Designing a minibinder against a glycerol uptake antiterminator

A phenylalanine stood out on one strand of the target site, among loops bearing valine, proline, leucine and several lysines. The target was the glycerol uptake operon antiterminator regulatory protein from Bacillales, and the binder was a helical minibinder of 64 residues. Every structure and binding effect described here was predicted by computation, not measured.

Target sequence: MNKEADFLQQLGQDRLIASIKSPKNLEQFIETEIQAAFLLTGNISVIKRYVDLLKQHNRTVFLHVEKIPGISYDREGLKFLAKFVKPTGIVTTKSSLINYAKQEGLVAIQRLFLVDTDAVAQGLKTVQDIKPDALELMPGLIPEMIEKVVKKTSIPIITGGLIQNESHIQAALKAGATAVSTGKSWLWKKYE

Starting binder: MSREEKLRIAKELVEKWIETKDPKVLEELYEKFPDEEIVLKVAVESYKQTGDKEEVIDFLSDFF

Structure prediction before any mutation:
């Protein structure tokens, strides 16, 4: 079974991705049963060590290409991540990096901001051509827009941003998101 | 306006509103960022519900 299918299957079981924003969060995450994390802390000097630790605990880990100090936000930085850091995948707003990430064997998540209905519709057209493995919608607090996106694509939907309680999570899941991401460690559990 | 400059201004206005609770500050925020108004209103409402300034500022940093 390929890496993308395994990730998506587990994501549908947990319904949650942990957004790790500090080393303390990393320690807290390891103690949960949640499989997937967005690793949002660390620079070039420590990022491999953090990824290795999470992989040693059998977790799937995603990096935001844009958010790692010391690593260029382009194809060469992505190549470094793929060859030497070896996360499970990446998240990026830059659609031009999605195909390259997939060529390097990374799971590739495209981020899209829910600015207005026309901008979302245009972004969705671009995403249909590029075919990321999943789409992350932000913020996670606009369930009617999430629902509209889910109805227009077969690409699995993750949502996050400003998710701070279980009511937020349940609203996003009801709108059709496969999973919700949050940095609030007390929410790091499985959801229906 | 550059993305960096937009972020700086948006952060300043949100922080000022959090400190003062002056609705004119929010009016200025929405006037300066009309295309982003929906997202900014969601972020403001999130702060009203939770009081978590850091979560809102982190979101703005991702957004801009």
């Amino acid at each position: 079974m390929n890496k993308e299918a395994d990730f998506l299957q587990q994501l549908g079981q947990d319904r949650l991705i942990a957004s790790i924003k500090s080393p303390k969060n990393l320690e807290q995450f390891i103690e949960t049963e949640i499989q997937a994390a967005f690793l949002l802390t660390g620079n070039i000097s420590v990022i491999k060590r953090y990824v290795d630790l999470l992989k040693q605990h059998n977790r799937t880990v995603f990096l935001h290409v844009e958010k790692i100090p010391g690593i260029s936000y382009d194809r060469e930085g992505l190549k470094f991540l793929a060859k030497f850091v070896k996360p499970t995948g990446i998240v990026t707003t830059k659609s031009s990096l999605i195909n390259y990430a997939k060529q390097e064997g990374l799971v590739a998540i495209q981020r899209l901001f829910l600015v207005d209905t026309d901008a979302v519709a245009q972004g969705l057209k671009t995403v249909q051509d590029i075919k990321p493995d999943a789409l992350e919608l932000m913020p996670g607090l606009i369930p009617e827009m999430i629902e509209k996106v889910v109805k227009k694509t077969s690409i699995p939907i993750i949502t996050g941003g400003l998710i701070q309680n279980e009511s937020h999570i349940q609203a996003a899941l009801k709108a059709g998101a496969t999973a919700v991401s949050t940095g609030k460690s007390w929410l790091w559990k499985k959801y229906e | 306006m550059s993305r960096e400059e937009k972020l700086r201004i948006a952060k300043e206005l949100v922080e000022k509103w959090i400190e003062t609770k002056d609705p004119k500050v929010l009016e200025e925020l929405y006037e300066k960022f009309p295309d982003e108004e929906i997202v900014l209103k969601v972020a403001v409402e999130s702060y009203k519900q939770t009081g978590d300034k850091e979560e809102v500022i982190d979101f703005l940093s991702d957004f801009f």

Binder helices 3 and 4 covered a mostly nonpolar surface that included target F113, V115, P139 and L162, with target Q164 and K184 as polar partners. Each mutant was made from the current lead, initially the starting binder, and compared with it.

The first mutant combined A43V in helix 3 with E55N in helix 4. Binder A43 had grazed target L162, while E55 had lain against target L162 and Q164 and formed a salt bridge with target K184. Predicted binding was weaker. N55 hydrogen-bonded to the target L162 backbone, and V43 made no lasting contact. Losing the charge pair may have contributed, although the edits were not tested separately.

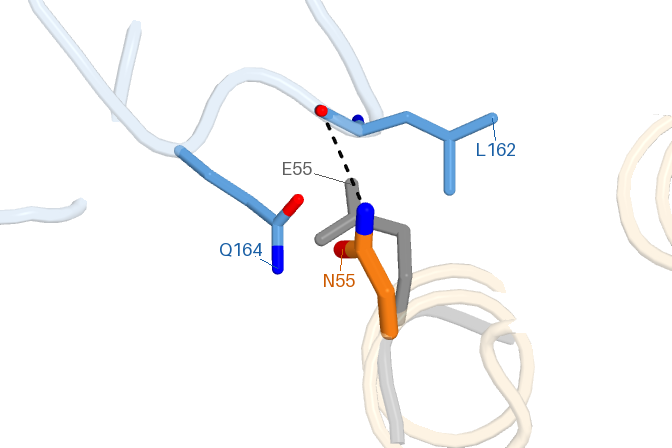
E55N near target L162 and Q164, with the old binder laid onto the new pose, the old side chain gray, the new one orange and target residues blue. Only one of the repeated predictions is pictured each time, with dashes for its possible hydrogen bonds; the discussion ignores those that don't recur across predictions.

V42Y and S46V both altered helix 3, where V42 had touched target P139, L141 and I142, and S46 had met target L162 and hydrogen-bonded to target Q164. This mutant scored far below the current lead. Y42 kept only target I142, and V46 had no hydroxyl for the hydrogen bond. The aromatic ring was perhaps too bulky for the valine's niche.

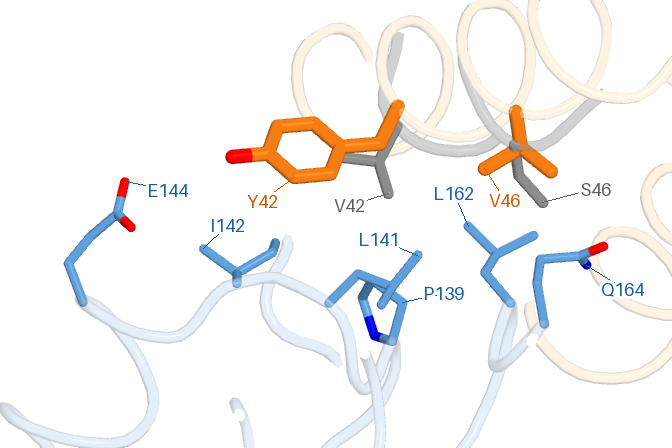
V42Y and S46V with target P139, L141, I142, L162 and Q164.

E55M replaced the partner of target K184, and F59L replaced a helix 4 ring resting on target M138, P139, G161 and L162. The pair was expected to give a much weaker binder. No reliable placement emerged, possibly because a charge pair and a broad nonpolar contact were disturbed together.

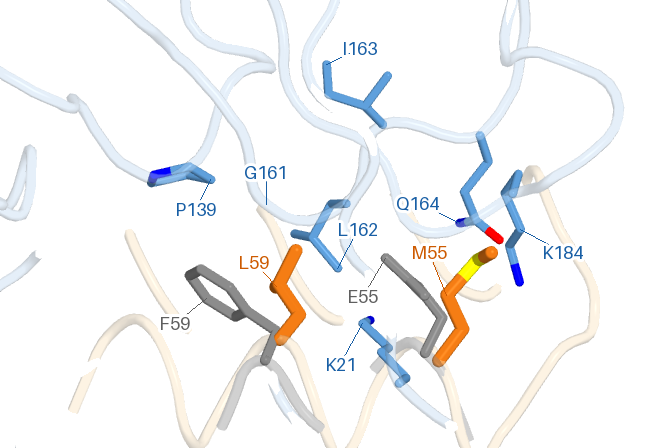
E55M and F59L, laid onto the earlier pose, near target P139, G161, L162 and K184.

Next, F59V changed the same ring, and A43I enlarged the alanine beside target L162. By the score this mutant was far inferior, and its position on the target was uncertain. Valine probably could not span the surface that phenylalanine had covered.

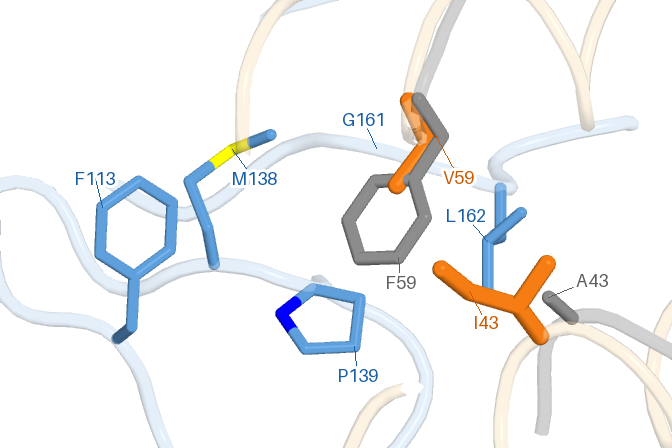
F59V and A43I with target M138, P139, G161 and L162.

S61D and D62L lay late in helix 4. Binder S61 had lacked a steady partner, and D62 had only brushed target K67, R111, F113 and M138. Predicted binding was stronger, and both edits entered the current lead. D61 made a backbone hydrogen bond with target K67, while L62 took over target M138 from binder F59. Leucine plausibly suited methionine better than a carboxylate had, but either edit could have been responsible.

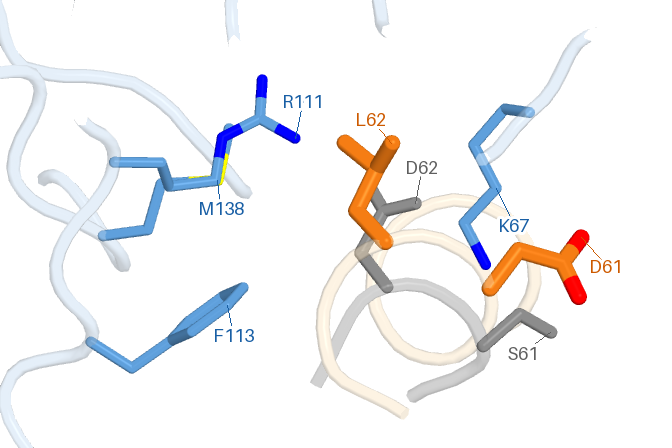
D62L and S61D with target K67, R111, F113 and M138.

In helix 3, D35V and V39H replaced an aspartate that had skimmed target V115 and a valine seated on target V115 and P139. The mutant scored far below the current lead. V35 had no steady contact. H39 met target F113 and V115 and hydrogen-bonded to the target L114 backbone, but left target P139, and binder V42 lost its packing. The new bond apparently could not repay those nonpolar losses.

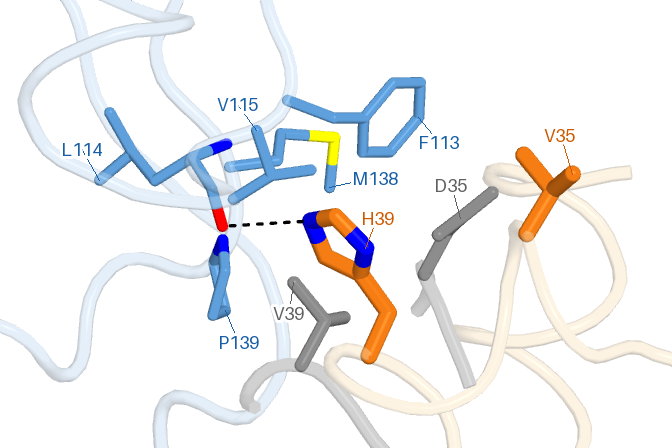
V39H and D35V with target F113, L114, V115 and P139.

E55N was then paired with I57M, at a helix 4 position without steady target contact. By now E55 had salt bridges to target K21 and K184 and a hydrogen bond to the target L162 backbone. Predicted binding was much weaker. N55 merely rested on target L162 and K184, M57 found no partner, and binder S46 and T50 lost their hydrogen bonds to target Q164, although binder D52 gained one. A thinner polar network was the likely cost.

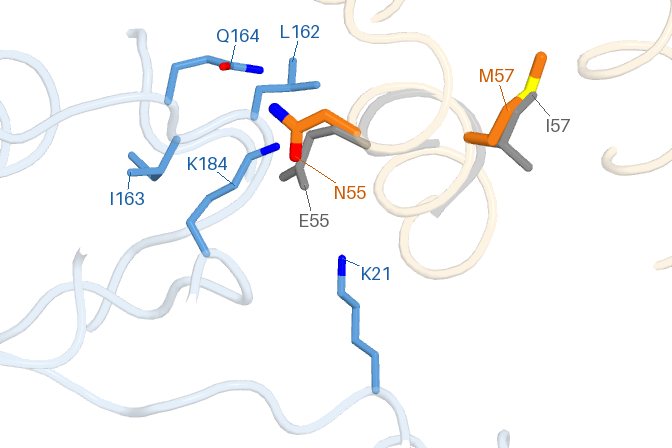
E55N and I57M with target K21, L162, Q164 and K184.

K24S changed a helix 2 residue with no stable target contact, and V39I enlarged the valine on target V115 and P139. The mutant scored about level with the current lead and was not kept. I39 added target F113 and L114, while binder V42 and F63 gave up some packing, so gains and losses may have cancelled.

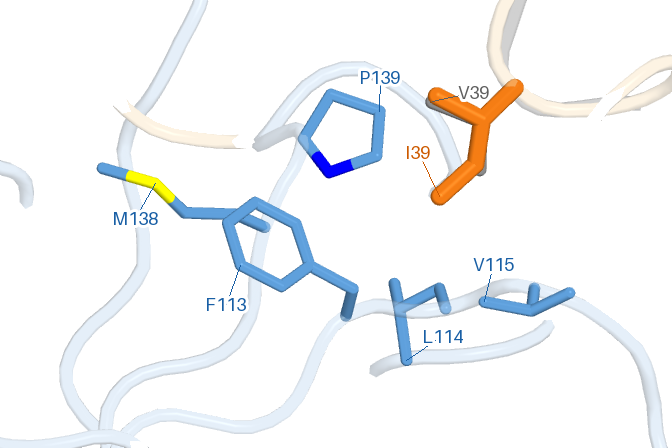
V39I with target F113, L114, V115 and P139.

V42F and E55S replaced the valine on target P139, L141 and I142 and the glutamate between target K21 and K184. A much weaker binder was expected. F42 missed target L141, and S55 offered only a hydrogen bond to target K184. Serine was probably too short for the other partners, and a ring at binder position 42 may again have fitted poorly.

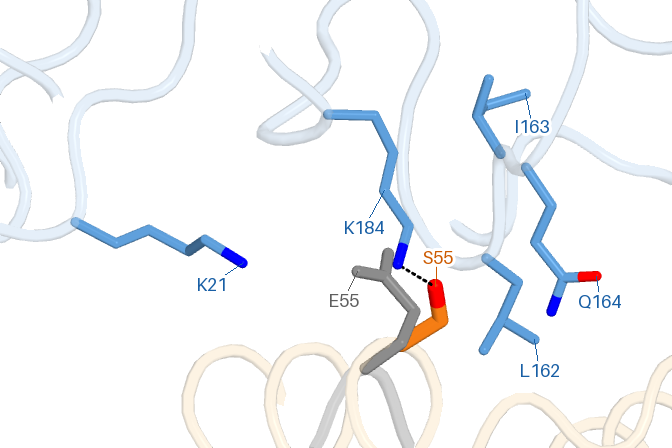
E55S with target K21, L162, Q164 and K184.

In helix 4, D58N altered a salt-bridge partner of target K21, and L62Y altered the leucine on target M138. This mutant was far inferior by the score and could not be placed with confidence. Lost charge or added bulk might have been responsible, but there were no dependable contacts to check.

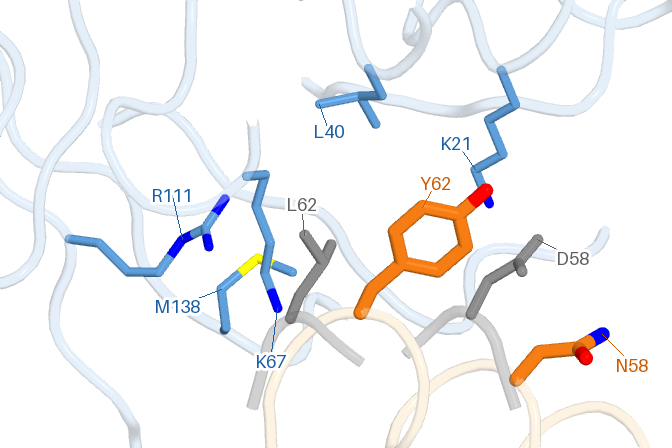
L62Y and D58N with target K21, L40, K67, R111 and M138.

D35V returned alongside F63L. Binder D35 had grazed target V115, and F63, at the end of helix 4, had touched target F113 and V115. The mutant scored above the current lead and replaced it. V35 still only grazed target V115, and L63 kept target F113. Binder I38 now reached target V115 and D116, and binder V39 reached target L114, suggesting that helix 3 had settled more closely.

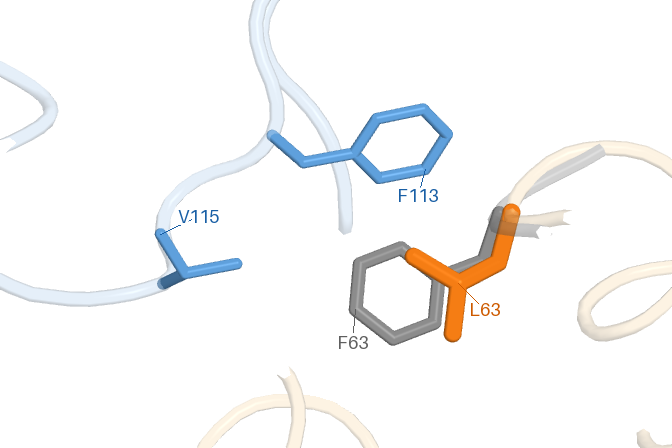
F63L with target F113 and V115.

I38K changed that isoleucine on target V115 and D116, and K48R changed a helix 3 residue lacking steady contact. Predicted binding was essentially unchanged, and neither edit was kept. K38 still touched target V115, presumably through the nonpolar stem of its side chain, and R48 stayed unengaged.

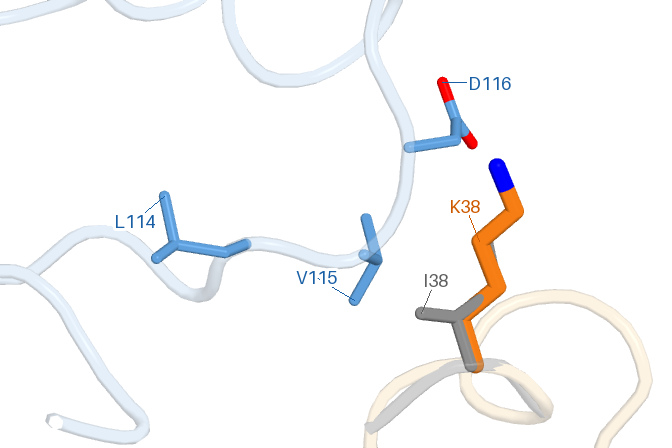
I38K with target L114, V115 and D116.

V39I and E55N were next made together. V39 had touched target L114, V115 and P139, and E55 had held both target K21 and K184 along with the L162 backbone. The mutant was superior by the score and became the current lead. I39 added target F113, while N55 hydrogen-bonded to target Q164 and the backbones of target L162 and I163. An amide can both donate and accept hydrogen bonds, and this fuller network may have offset the lost salt bridges. Neither earlier N55 mutant had formed it, so asparagine's value seemed to depend on the surrounding sequence.

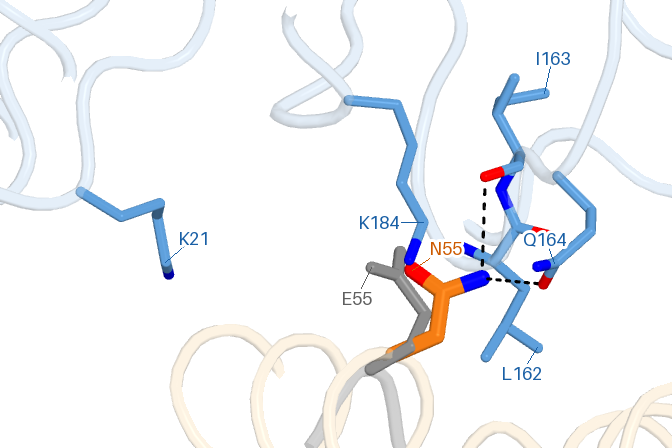
E55N with target K21, L162, I163, Q164 and K184.

T50I replaced a helix 3 threonine against target Q164, and F64D replaced the terminal residue, which had lightly touched target K67. Predicted binding was far weaker, with no trustworthy bound arrangement. The modest original contacts did not explain so large a loss.

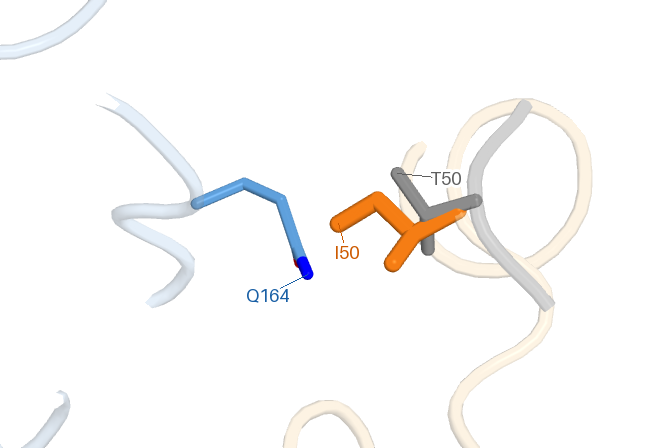
T50I, laid onto the earlier pose, beside target Q164.

S46V and L63V changed a serine now only skimming target L141 and L162 and the leucine on target F113. The result scored far below the current lead. V46 settled on target L162, but V63 hardly reached target F113, and binder N55 lost its bond to the target I163 backbone. Valine may have been too short at binder position 63, or disruptive at 46.

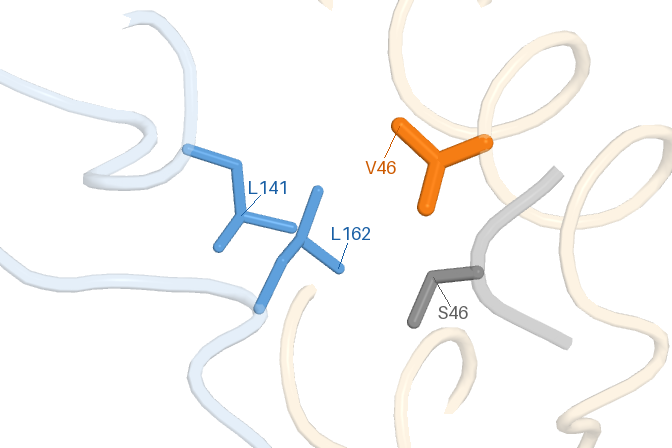
S46V with target L141 and L162.

T50I, beside target Q164, was also combined with F59L, where the ring had covered target F113, P139, G161 and L162. This mutant was expected to be a much weaker binder, and its placement was unresolved. Every replacement of F59 had ended this way, which suggested a need for the ring, though each came with a second edit.

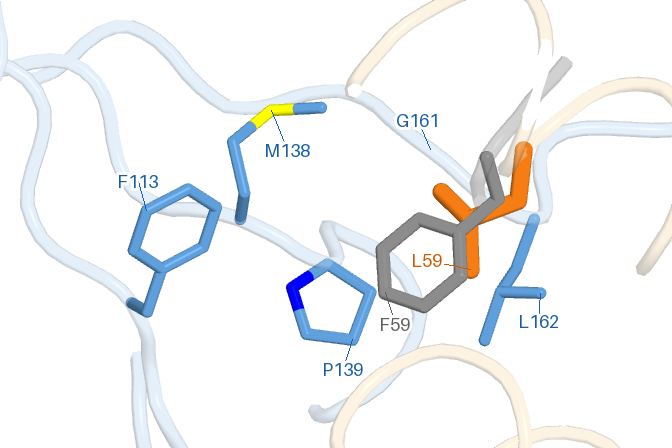
F59L with target F113, M138, P139, G161 and L162.

The best design carried D35V, V39I, E55N, S61D, D62L and F63L. It scored far above the starting binder and had a confidently modelled interface, although binder R3 lay near the like charge of target K67.

Final binder: MSREEKLRIAKELVEKWIETKDPKVLEELYEKFPVEEIILKVAVESYKQTGDKENVIDFLDLLF

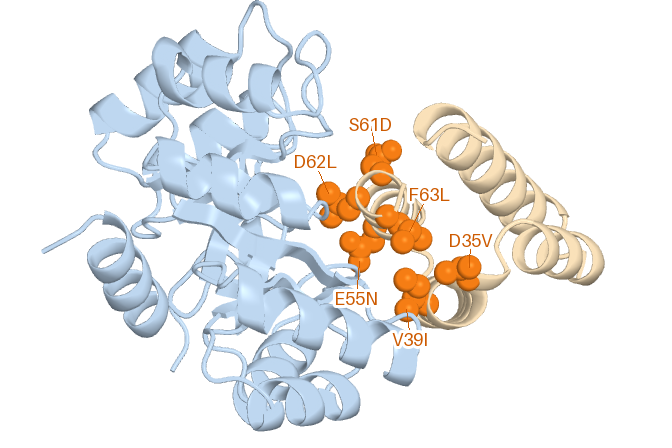
The final complex, with the target pale blue, the binder pale orange and side chains that differ from the start as orange spheres.

Overall, the predictions favored a nonpolar core built around binder F59, over target F113, P139, G161 and L162. Around it they favored aliphatic binder side chains: isoleucine or valine at 39 for target V115 and P139, valine at 42 for target L141, and leucines at 62 and 63 for target M138 and F113. At the polar edge they favored binder D52 by target K184, binder D58 by target K21, and either glutamate at binder position 55 or an asparagine able to bond with the target loop from L162 to Q164.

The binder changes to avoid, all inferred from paired edits, were smaller residues at 59, aromatic rings at 42 or 62, histidine at 39, valine at 46 or 63, isoleucine at 50, and serine or methionine at 55.